# Mutating a minibinder against a pyridoxamine 5'-phosphate oxidase

A valine on one of the target's strands lies where the binder's two helices come down side by side, within reach of both. The target is pyridoxamine 5'-phosphate oxidase from Streptomyces longwoodensis, possibly a single domain of it, and the binder has 67 residues. All structures and binding changes here are computed predictions, not measurements.

Target sequence: MYRNDGFRELDRQECLRLMAEVPVGRIVHTRGALPAVLPVNFCLEPDGTVVLRTAAGSELVRAVDGTVVAFEVDDIDAVRQSGWSVVVTGTASVVTDPEEHERLVRTGPRSWAPSPREVFLHVSSDLVTGRELVGGRSLYGLDRQ

Starting binder: NKAINKLIRRQIKLIGKILDAIEKVENGEADPDDEDDQFAGWTLEELKEFLGDVLVQLGALIKLANQ

A model of the two together, with the target as the first chain:
């Protein structure tokens, strides 16, 4: 479905496919009654669950474990004035299963700043919304890249 | 609407866990070294602040579900 503001609405399958193309997103949550945004590396599980890696006992973990958060991913080409954005809304939770933790150490997202003790967070993909900016036009249609 | 109701149910479960943690702290029964306890080492003030944040989030989800 195409919106009148120059954006195309993306369905769940398109959103998840696009998210898999980039390695960084932003977890959006509440910290001390204020909105907070943190860029993080992430991966997707086959079922669309977002996986992050962070320091155990961090302020992020304490603020989000069990709560509803948003996770935003985008890829914007400023030159072409095109791209997409996806927001996942779901519950953040710490991975507690030791077998799952060990698998994620091997195959999950990489840490930007390794710490001695790390945990993984899941964000369930309960709501997924996405929009594609269908591209700007150069003067005379000469926008060739 | 189904996804919003699922989020609501999870928030209610979390509130129950927070209330249990508050009771343990108030009764002197909290174990700050319990590795399986999400709230190990939390103070009563921290628990009450977190409860408040979750309650606000729950209220917003309920309003959304009723639209």
């Amino acid at each position: 479905m195409y919106r009148n503001d120059g954006f195309r609405e993306l369905d769940r399958q398109e959103c998840l496919r696009l998210m898999a193309e980039v390695p960084v997103g932003r977890i959006v949550h509440t910290r001390g009654a204020l909105p907070a945004v943190l860029p993080v590396n992430f991966c997707l599980e086959p079922d669309g669950t977002v996986v992050l890696r962070t320091a155990a006992g961090s302020e992020l973990v304490r603020a989000v474990d069990g709560t509803v958060v948003a996770f935003e991913v985008d890829d914007i080409d400023a030159v072409r004035q095109s791209g997409w954005s996806v927001v996942v809304t779901g519950t953040a939770s710490v991975v507690t299963d030791p077998e799952e933790h060990e698998r994620l150490v091997r195959t999950g997202p990489r840490s930007w700043a390794p710490s001695p003790r790390e945990v993984f967070l899941h964000v369930s993909s309960d709501l997924v919304t996405g929009r594609e900016l269908v591209g700007g036009r150069s003067l005379y249609g000469l926008d060739r890249q | 609407n189904k996804a919003i109701n699922k989020l609501i149910r999870r928030q209610i479960k979390l509130i129950g866990k927070i209330l249990d943690a508050i009771e343990k702290v108030e009764n002197g029964e909290a174990d700050p070294d319990d590795e399986d306890d999400q709230f190990a080492g939390w103070t009563l003030e921290e628990l009450k602040e977190f409860l408040g944040d979750v309650l606000v989030q729950l209220g917003a989800l309920i309003k959304l579900a009723n639209q």

The binder's first helix runs across the target's Gly66 to Val68, Gly90, Thr91 and Ser124 to Leu127. A binder loop reaches the target's Arg62 and Asp65, and the second helix meets Arg62, Thr67 and Val68. Each round mutates the running best, initially the starting binder, and is compared with it.

## 1. Phe50Lys

The binder's Phe50, in the second helix, rests against the target's Thr67. For predicted binding, Phe50Lys is strongly detrimental. The variant has no reliable docked position, so its contacts are unknown. A flexible, charged chain is probably a poor substitute for a ring covering the threonine. Phe50 stays.

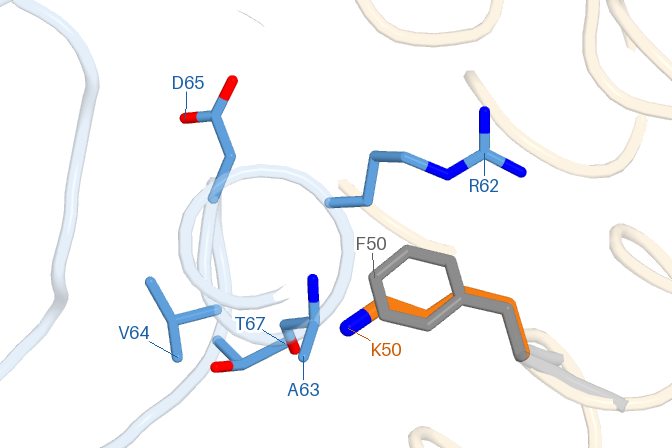
Phe50Lys laid onto the earlier design's pose near target Arg62 to Asp65 and Thr67, with the old side chain gray, the new one orange and target residues blue. Each close-up shows one of several predicted models, with close polar atoms joined by dashes; the text follows the consensus of the predictions, so the two can differ.

## 2. Gln11Leu and Leu14Gln

In the binder's first helix, Gln11 touches the target's Val68, and Leu14 lies against Gly66 and Thr67. Together, these mutations greatly strengthen the modelled interaction.

Leu11 covers both Thr67 and Val68, while Gln14 keeps contact with Gly66 and hydrogen bonds to the backbone of Asp65. The exchange appears to put nonpolar carbon over the valine and an amide beside available backbone, although neither mutation can be credited alone. Both enter the running best.

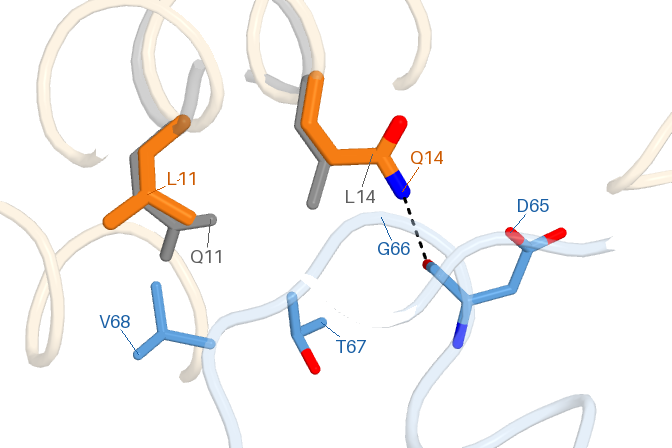
Gln11Leu and Leu14Gln with target Asp65, Gly66, Thr67 and Val68.

## 3. Phe50Lys

The binder's Phe50 still touches the target's Thr67, which Leu11 now shares. Should the binder carry Phe50Lys in this setting, its affinity is expected to fall sharply. Again no dependable complex emerges, suggesting that Leu11 cannot stand in for the ring. The mutation is dropped.

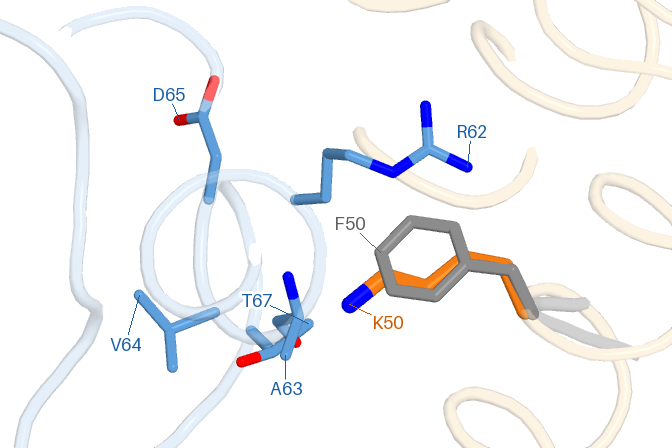
Phe50Lys laid onto the earlier design's pose, with target Arg62 to Asp65 and Thr67.

## 4. Gln14Asn

The binder's Gln14 bonds to the backbone of the target's Asp65 and lies against Gly66. For binding to the target, Gln14Asn is predicted to be detrimental. Asn14 still touches Gly66, but its hydrogen bond goes to that residue's backbone instead. One methylene shorter, the amide probably cannot reach the more favorable partner. Gln14 is retained.

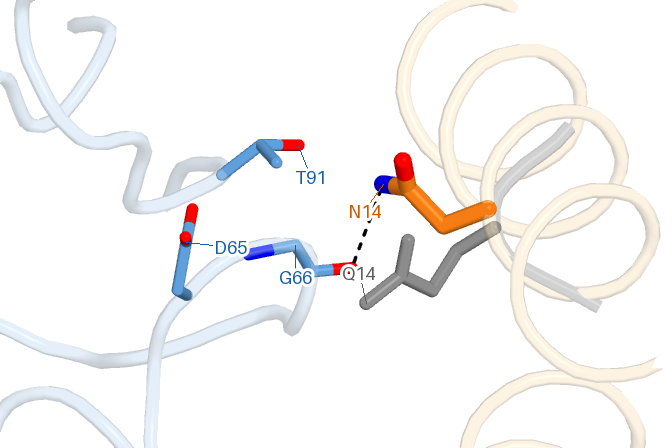
Gln14Asn with target Asp65, Gly66 and Thr91.

## 5. Ala3Ile and Phe50Arg

Near the binder's N-terminus, Ala3 sits against the target's Asp126 and Leu127, while the binder's Phe50 covers Thr67. This pair of mutations greatly weakens the computed interaction.

Ile3 touches only Asp126. Arg50 leaves Thr67 for Ala63 and a hydrogen bond to the backbone of Arg62, and the binder's Gln14 loses its bond to Asp65. Either substitution could be responsible, and neither is kept.

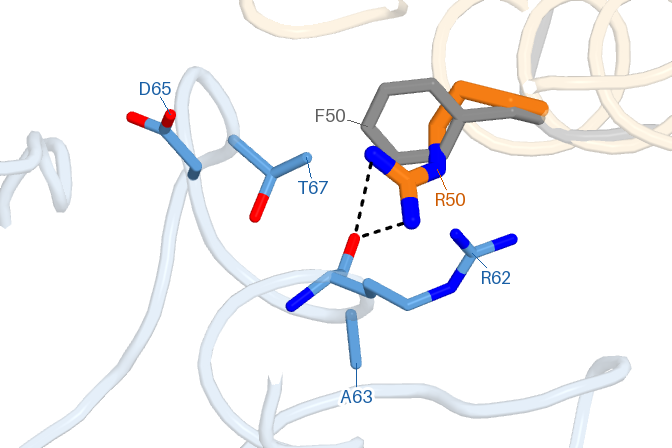
Phe50Arg with target Arg62, Ala63, Asp65 and Thr67.

## 6. Ala3Leu

Here the binder's Ala3, whose methyl group lies by the target's Asp126 and Leu127, changes alone. With Ala3Leu, predicted affinity falls steeply.

Like isoleucine, leucine keeps Asp126 and loses Leu127. Elsewhere, the binder's Asp53 picks up contact with the target's Thr30 and a hydrogen bond to the backbone of Ala33. These distant changes suggest that the larger side chain shifts the whole binder. Ala3 stays.

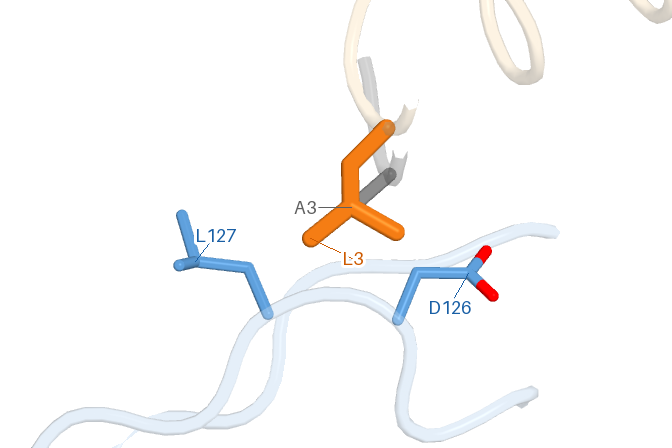
Ala3Leu with target Asp126 and Leu127.

## 7. Leu11Ala and Phe50Tyr

The binder's Leu11 spans the target's Thr67 and Val68, and its Phe50 also meets Thr67. For modelled binding, the combination is highly detrimental.

Ala11 makes no persistent contact with the target. Tyr50 remains on Thr67 and hydrogen bonds to the backbone of Asp65, while the binder's Gln14 loses its own bond there. Lost nonpolar cover and a displaced bond are both plausible causes, which this round cannot separate. The running best is unchanged.

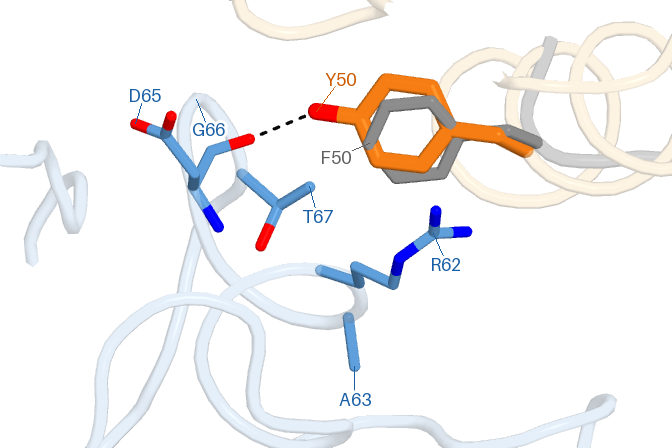
Phe50Tyr with target Arg62, Ala63, Asp65, Gly66 and Thr67.

## 8. Leu7Gln and Glu46Asp

The binder's Leu7 nestles among the target's Val68, Gly90 and Asp126, and Glu46 in its second helix forms a salt bridge with Arg62. The pair is predicted to weaken the interaction severely.

The variant cannot be placed on the target with confidence. Glutamine would bring a polar group onto the valine, and aspartate might be too short for the salt bridge, but their separate effects are unknown. Both are discarded.

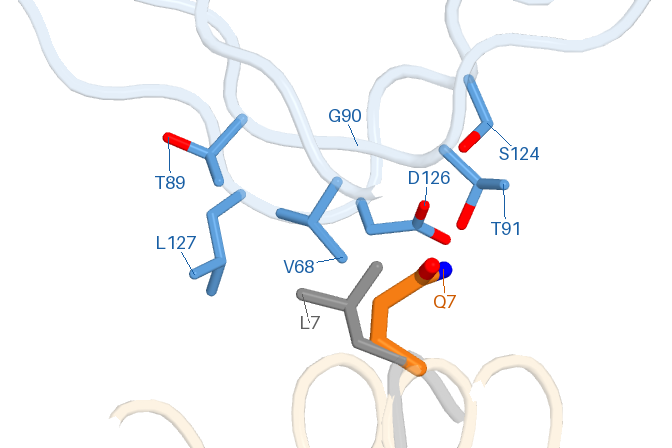
Leu7Gln laid onto the earlier design's pose, with target Val68, Thr89 to Thr91, Ser124, Asp126 and Leu127.

## 9. Ile4Trp and Gln57Val

The binder's Ile4 only grazes the target's Leu127, whereas Gln57, in the second helix, lies against Val68 and hydrogen bonds to its backbone. Should the binder carry both mutations, its computed affinity will drop sharply.

No trustworthy binding mode results. A valine side chain cannot make the hydrogen bond, and tryptophan may crowd the edge of the interface, so either could be at fault. Neither goes forward.

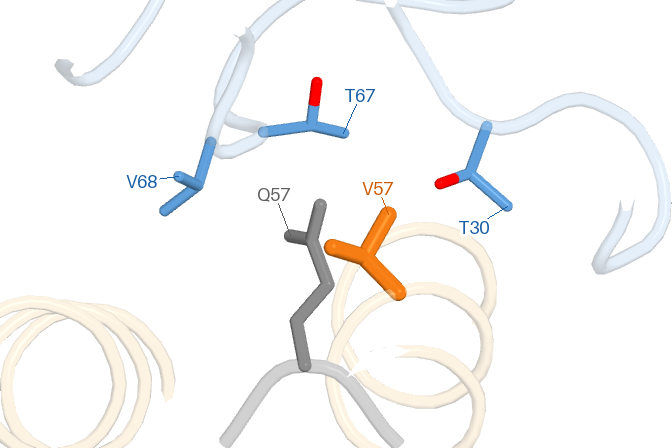
Gln57Val with target Thr30, Thr67 and Val68.

## 10. Leu7Met

The binder's Leu7, in contact with the target's Val68, Gly90 and Asp126, now changes alone. For predicted binding, Leu7Met is essentially neutral.

Met7 keeps Val68 and Asp126 and trades Gly90 for Thr91 and Leu127, while the binder's Lys6 settles against Asp126. The spot seems to accept another nonpolar chain of similar size. With no clear gain, Leu7 stays.

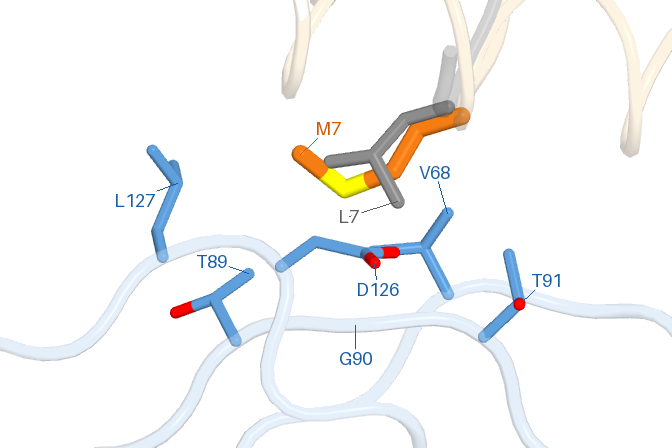
Leu7Met with target Val68, Thr89 to Thr91, Asp126 and Leu127.

## 11. Arg10Asp

The binder's Arg10, in the first helix, touches the target's Thr91, hydrogen bonds to Ser124 and forms a salt bridge with Asp126. Arg10Asp strengthens the modelled interaction.

Asp10 lies against Thr91 and hydrogen bonds to it, and the binder's Lys6 gains close contact with Asp126. Yet the arginine's salt bridge is gone and like charges now sit close together, so the contacts do not fully explain the gain. Possibly the short side chain fits Thr91 better while Lys6 offsets the repulsion. Asp10 joins the running best.

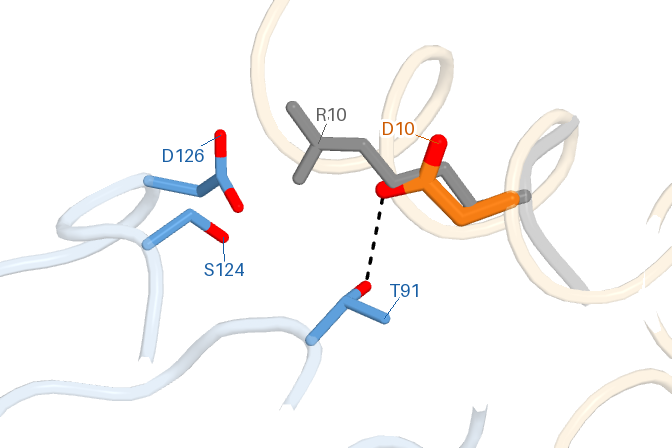
Arg10Asp with target Thr91, Ser124 and Asp126.

## 12. Gln14Asn

With Asp10 a helical turn away, the binder's Gln14 still touches the target's Gly66 and bonds to the backbone of Asp65. If the binder carries Gln14Asn, its affinity is expected to fall. As in round 4, the hydrogen bond moves to the Gly66 backbone, which supports the idea that reach matters. Gln14 remains.

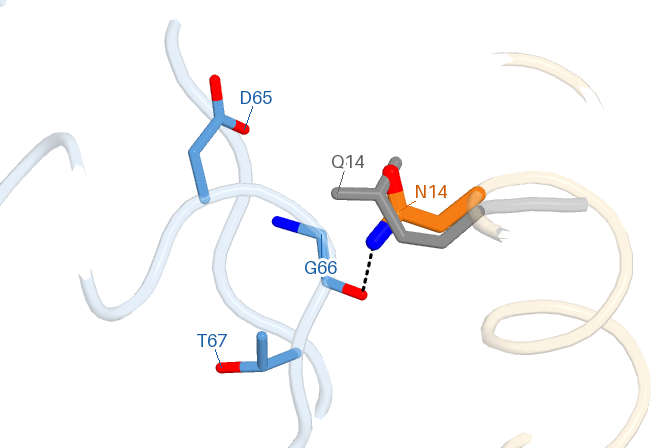
Gln14Asn with target Asp65, Gly66 and Thr67.

## 13. Phe50Lys

The binder's Phe50 continues to lie on the target's Thr67 in the Asp10 design. For computed binding, Phe50Lys is severely detrimental. The variant again lacks a credible docked position, so the apparent need for the ring persists despite the changes in the first helix. Phe50 is kept.

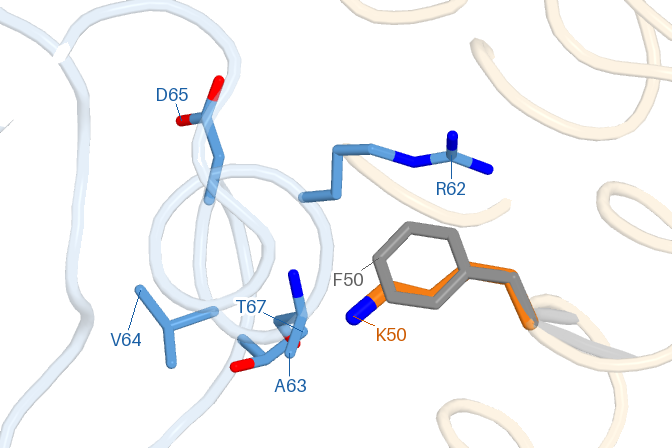
Phe50Lys laid onto the earlier design's pose beside target Arg62 to Asp65 and Thr67.

## 14. Phe50Tyr

This mutation adds only a hydroxyl to the binder ring that covers the target's Thr67, and this time Leu11 is left in place. Phe50Tyr greatly weakens the predicted interaction.

Tyr50 keeps Thr67 and bonds to the backbone of Asp65, and the binder's Gln14 loses that bond, just as in round 7. The hydroxyl probably competes with the glutamine for the same stretch of backbone. An aromatic ring is therefore not enough, and Phe50 stays.

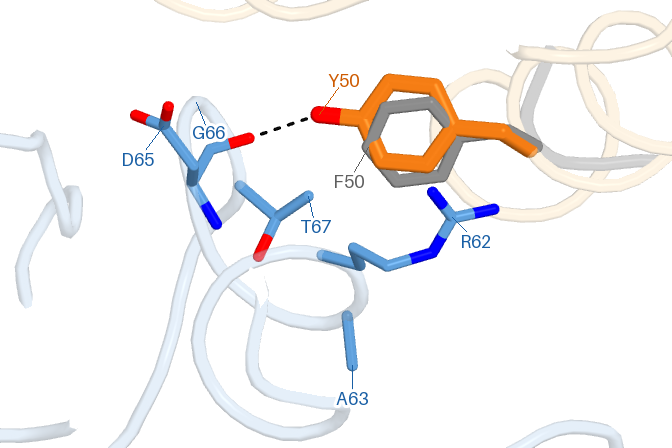
Phe50Tyr with target Arg62, Ala63, Asp65, Gly66 and Thr67.

## 15. Leu7Met

In the Asp10 design, the binder's Leu7 still meets the target's Val68, Gly90 and Asp126. Should the binder carry Leu7Met, its modelled affinity will hold about steady. Met7 preserves those contacts and extends to Thr89 and Leu127. The wider reach brings no evident benefit, perhaps because methionine's flexibility offsets it. Leu7 is retained.

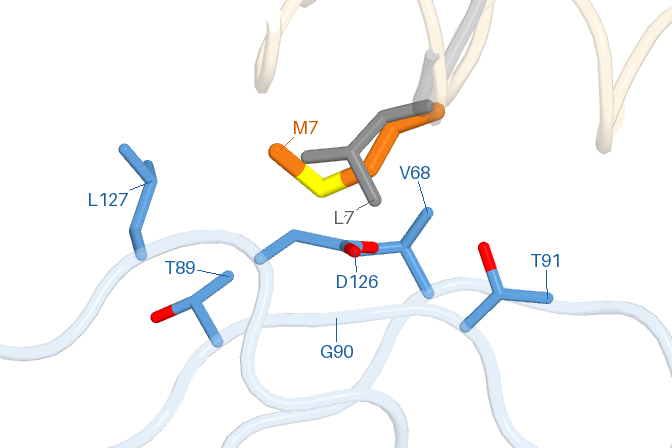
Leu7Met among target Val68, Thr89 to Thr91, Asp126 and Leu127.

## 16. Lys6Ala

The binder's Lys6 now hydrogen bonds to the target's Ser124, besides lying against Asp126 and forming a salt bridge with it. For binding to the target, Lys6Ala is computed to be detrimental.

Ala6 merely brushes Asp126. The loss probably reflects the missing polar bonds and the removal of a positive charge near both the binder's Asp10 and the target's Asp126. Lys6 stays.

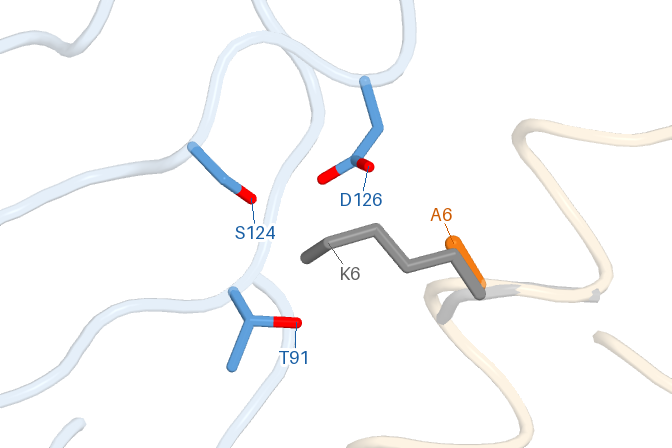
Lys6Ala with target Thr91, Ser124 and Asp126.

## 17. Gln57Tyr

The binder's Gln57 touches the target's Val68 and hydrogen bonds to its backbone. Gln57Tyr is predicted to weaken the interaction drastically, and no convincing complex forms. A bulky, rigid ring probably cannot put a bonding group where the amide sits. Valine in round 9 also lacks that amide, although it is not tested alone. Gln57 is kept.

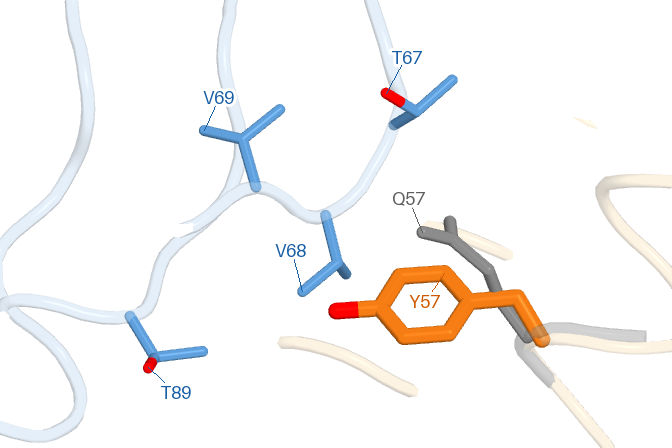
Gln57Tyr laid onto the earlier design's pose, with target Thr67, Val68, Val69 and Thr89.

## 18. Gln14Arg

The binder's Gln14 rests on the target's Gly66, with its amide bonded to the backbone of Asp65. With Gln14Arg, expected affinity falls sharply.

Arg14 touches Gly66 but makes neither the backbone bond nor a salt bridge with Asp65. Taken with the asparagine results, this suggests that the position depends on the length and geometry of glutamine, and that an opposite charge is no replacement. The mutation is dropped.

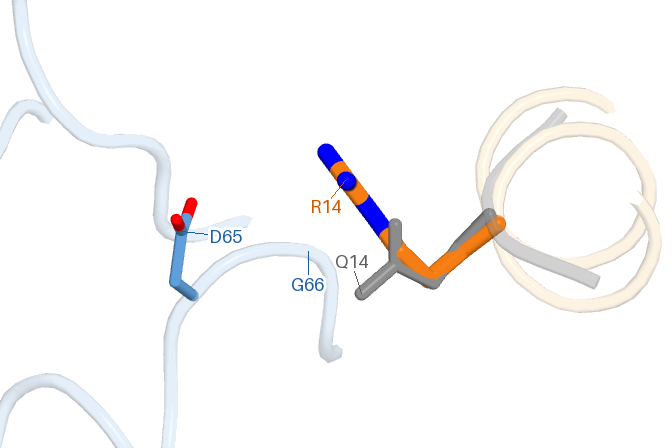
Gln14Arg with target Asp65 and Gly66.

## The best design and the target's preferences

The overall best is the design from round 11, carrying Arg10Asp, Gln11Leu and Leu14Gln. Its interface is modelled with confidence, and its predicted binding is far better than that of the starting binder.

Final binder: NKAINKLIRDLIKQIGKILDAIEKVENGEADPDDEDDQFAGWTLEELKEFLGDVLVQLGALIKLANQ

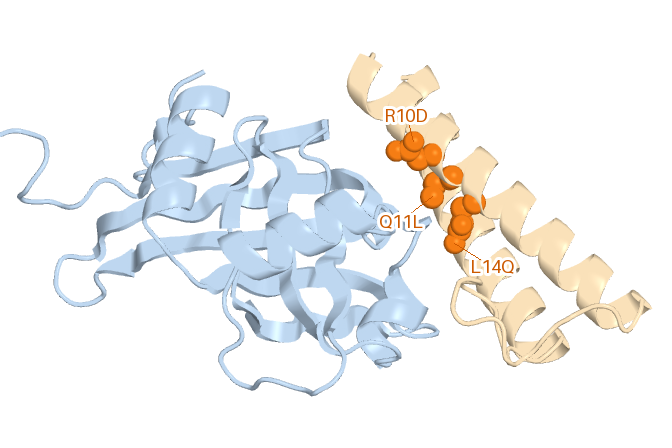
The whole final complex, with the target pale blue, the binder pale orange and side chains that differ from the start as orange spheres.

The predictions favor nonpolar cover over the target's Thr67 and Val68, supplied by the binder's Leu7, Leu11 and Phe50. Methionine serves about as well at position 7, and the evidence for Leu11 comes only from paired mutations. Around this patch, they favor glutamines at binder positions 14 and 57, bonded to the backbone of the target's Asp65 and Val68.

Toward the target's Ser124 to Leu127, the preferred binder residues are a small alanine at position 3 and a lysine at position 6, with aspartate outperforming arginine at position 10, beside Thr91. The binder's Gln38 bonds to the target's Asp65 backbone, and its Trp42 and Glu46 engage Arg62, but none of these is tested alone.

The predictions argue against bulk at binder position 3, removal of the lysine at 6, a shorter or charged replacement at 14, a charge or hydroxyl at 50, and a large ring at 57. Above all, they favor keeping Thr67 and Val68 covered without disturbing the backbone hydrogen bonds on either side.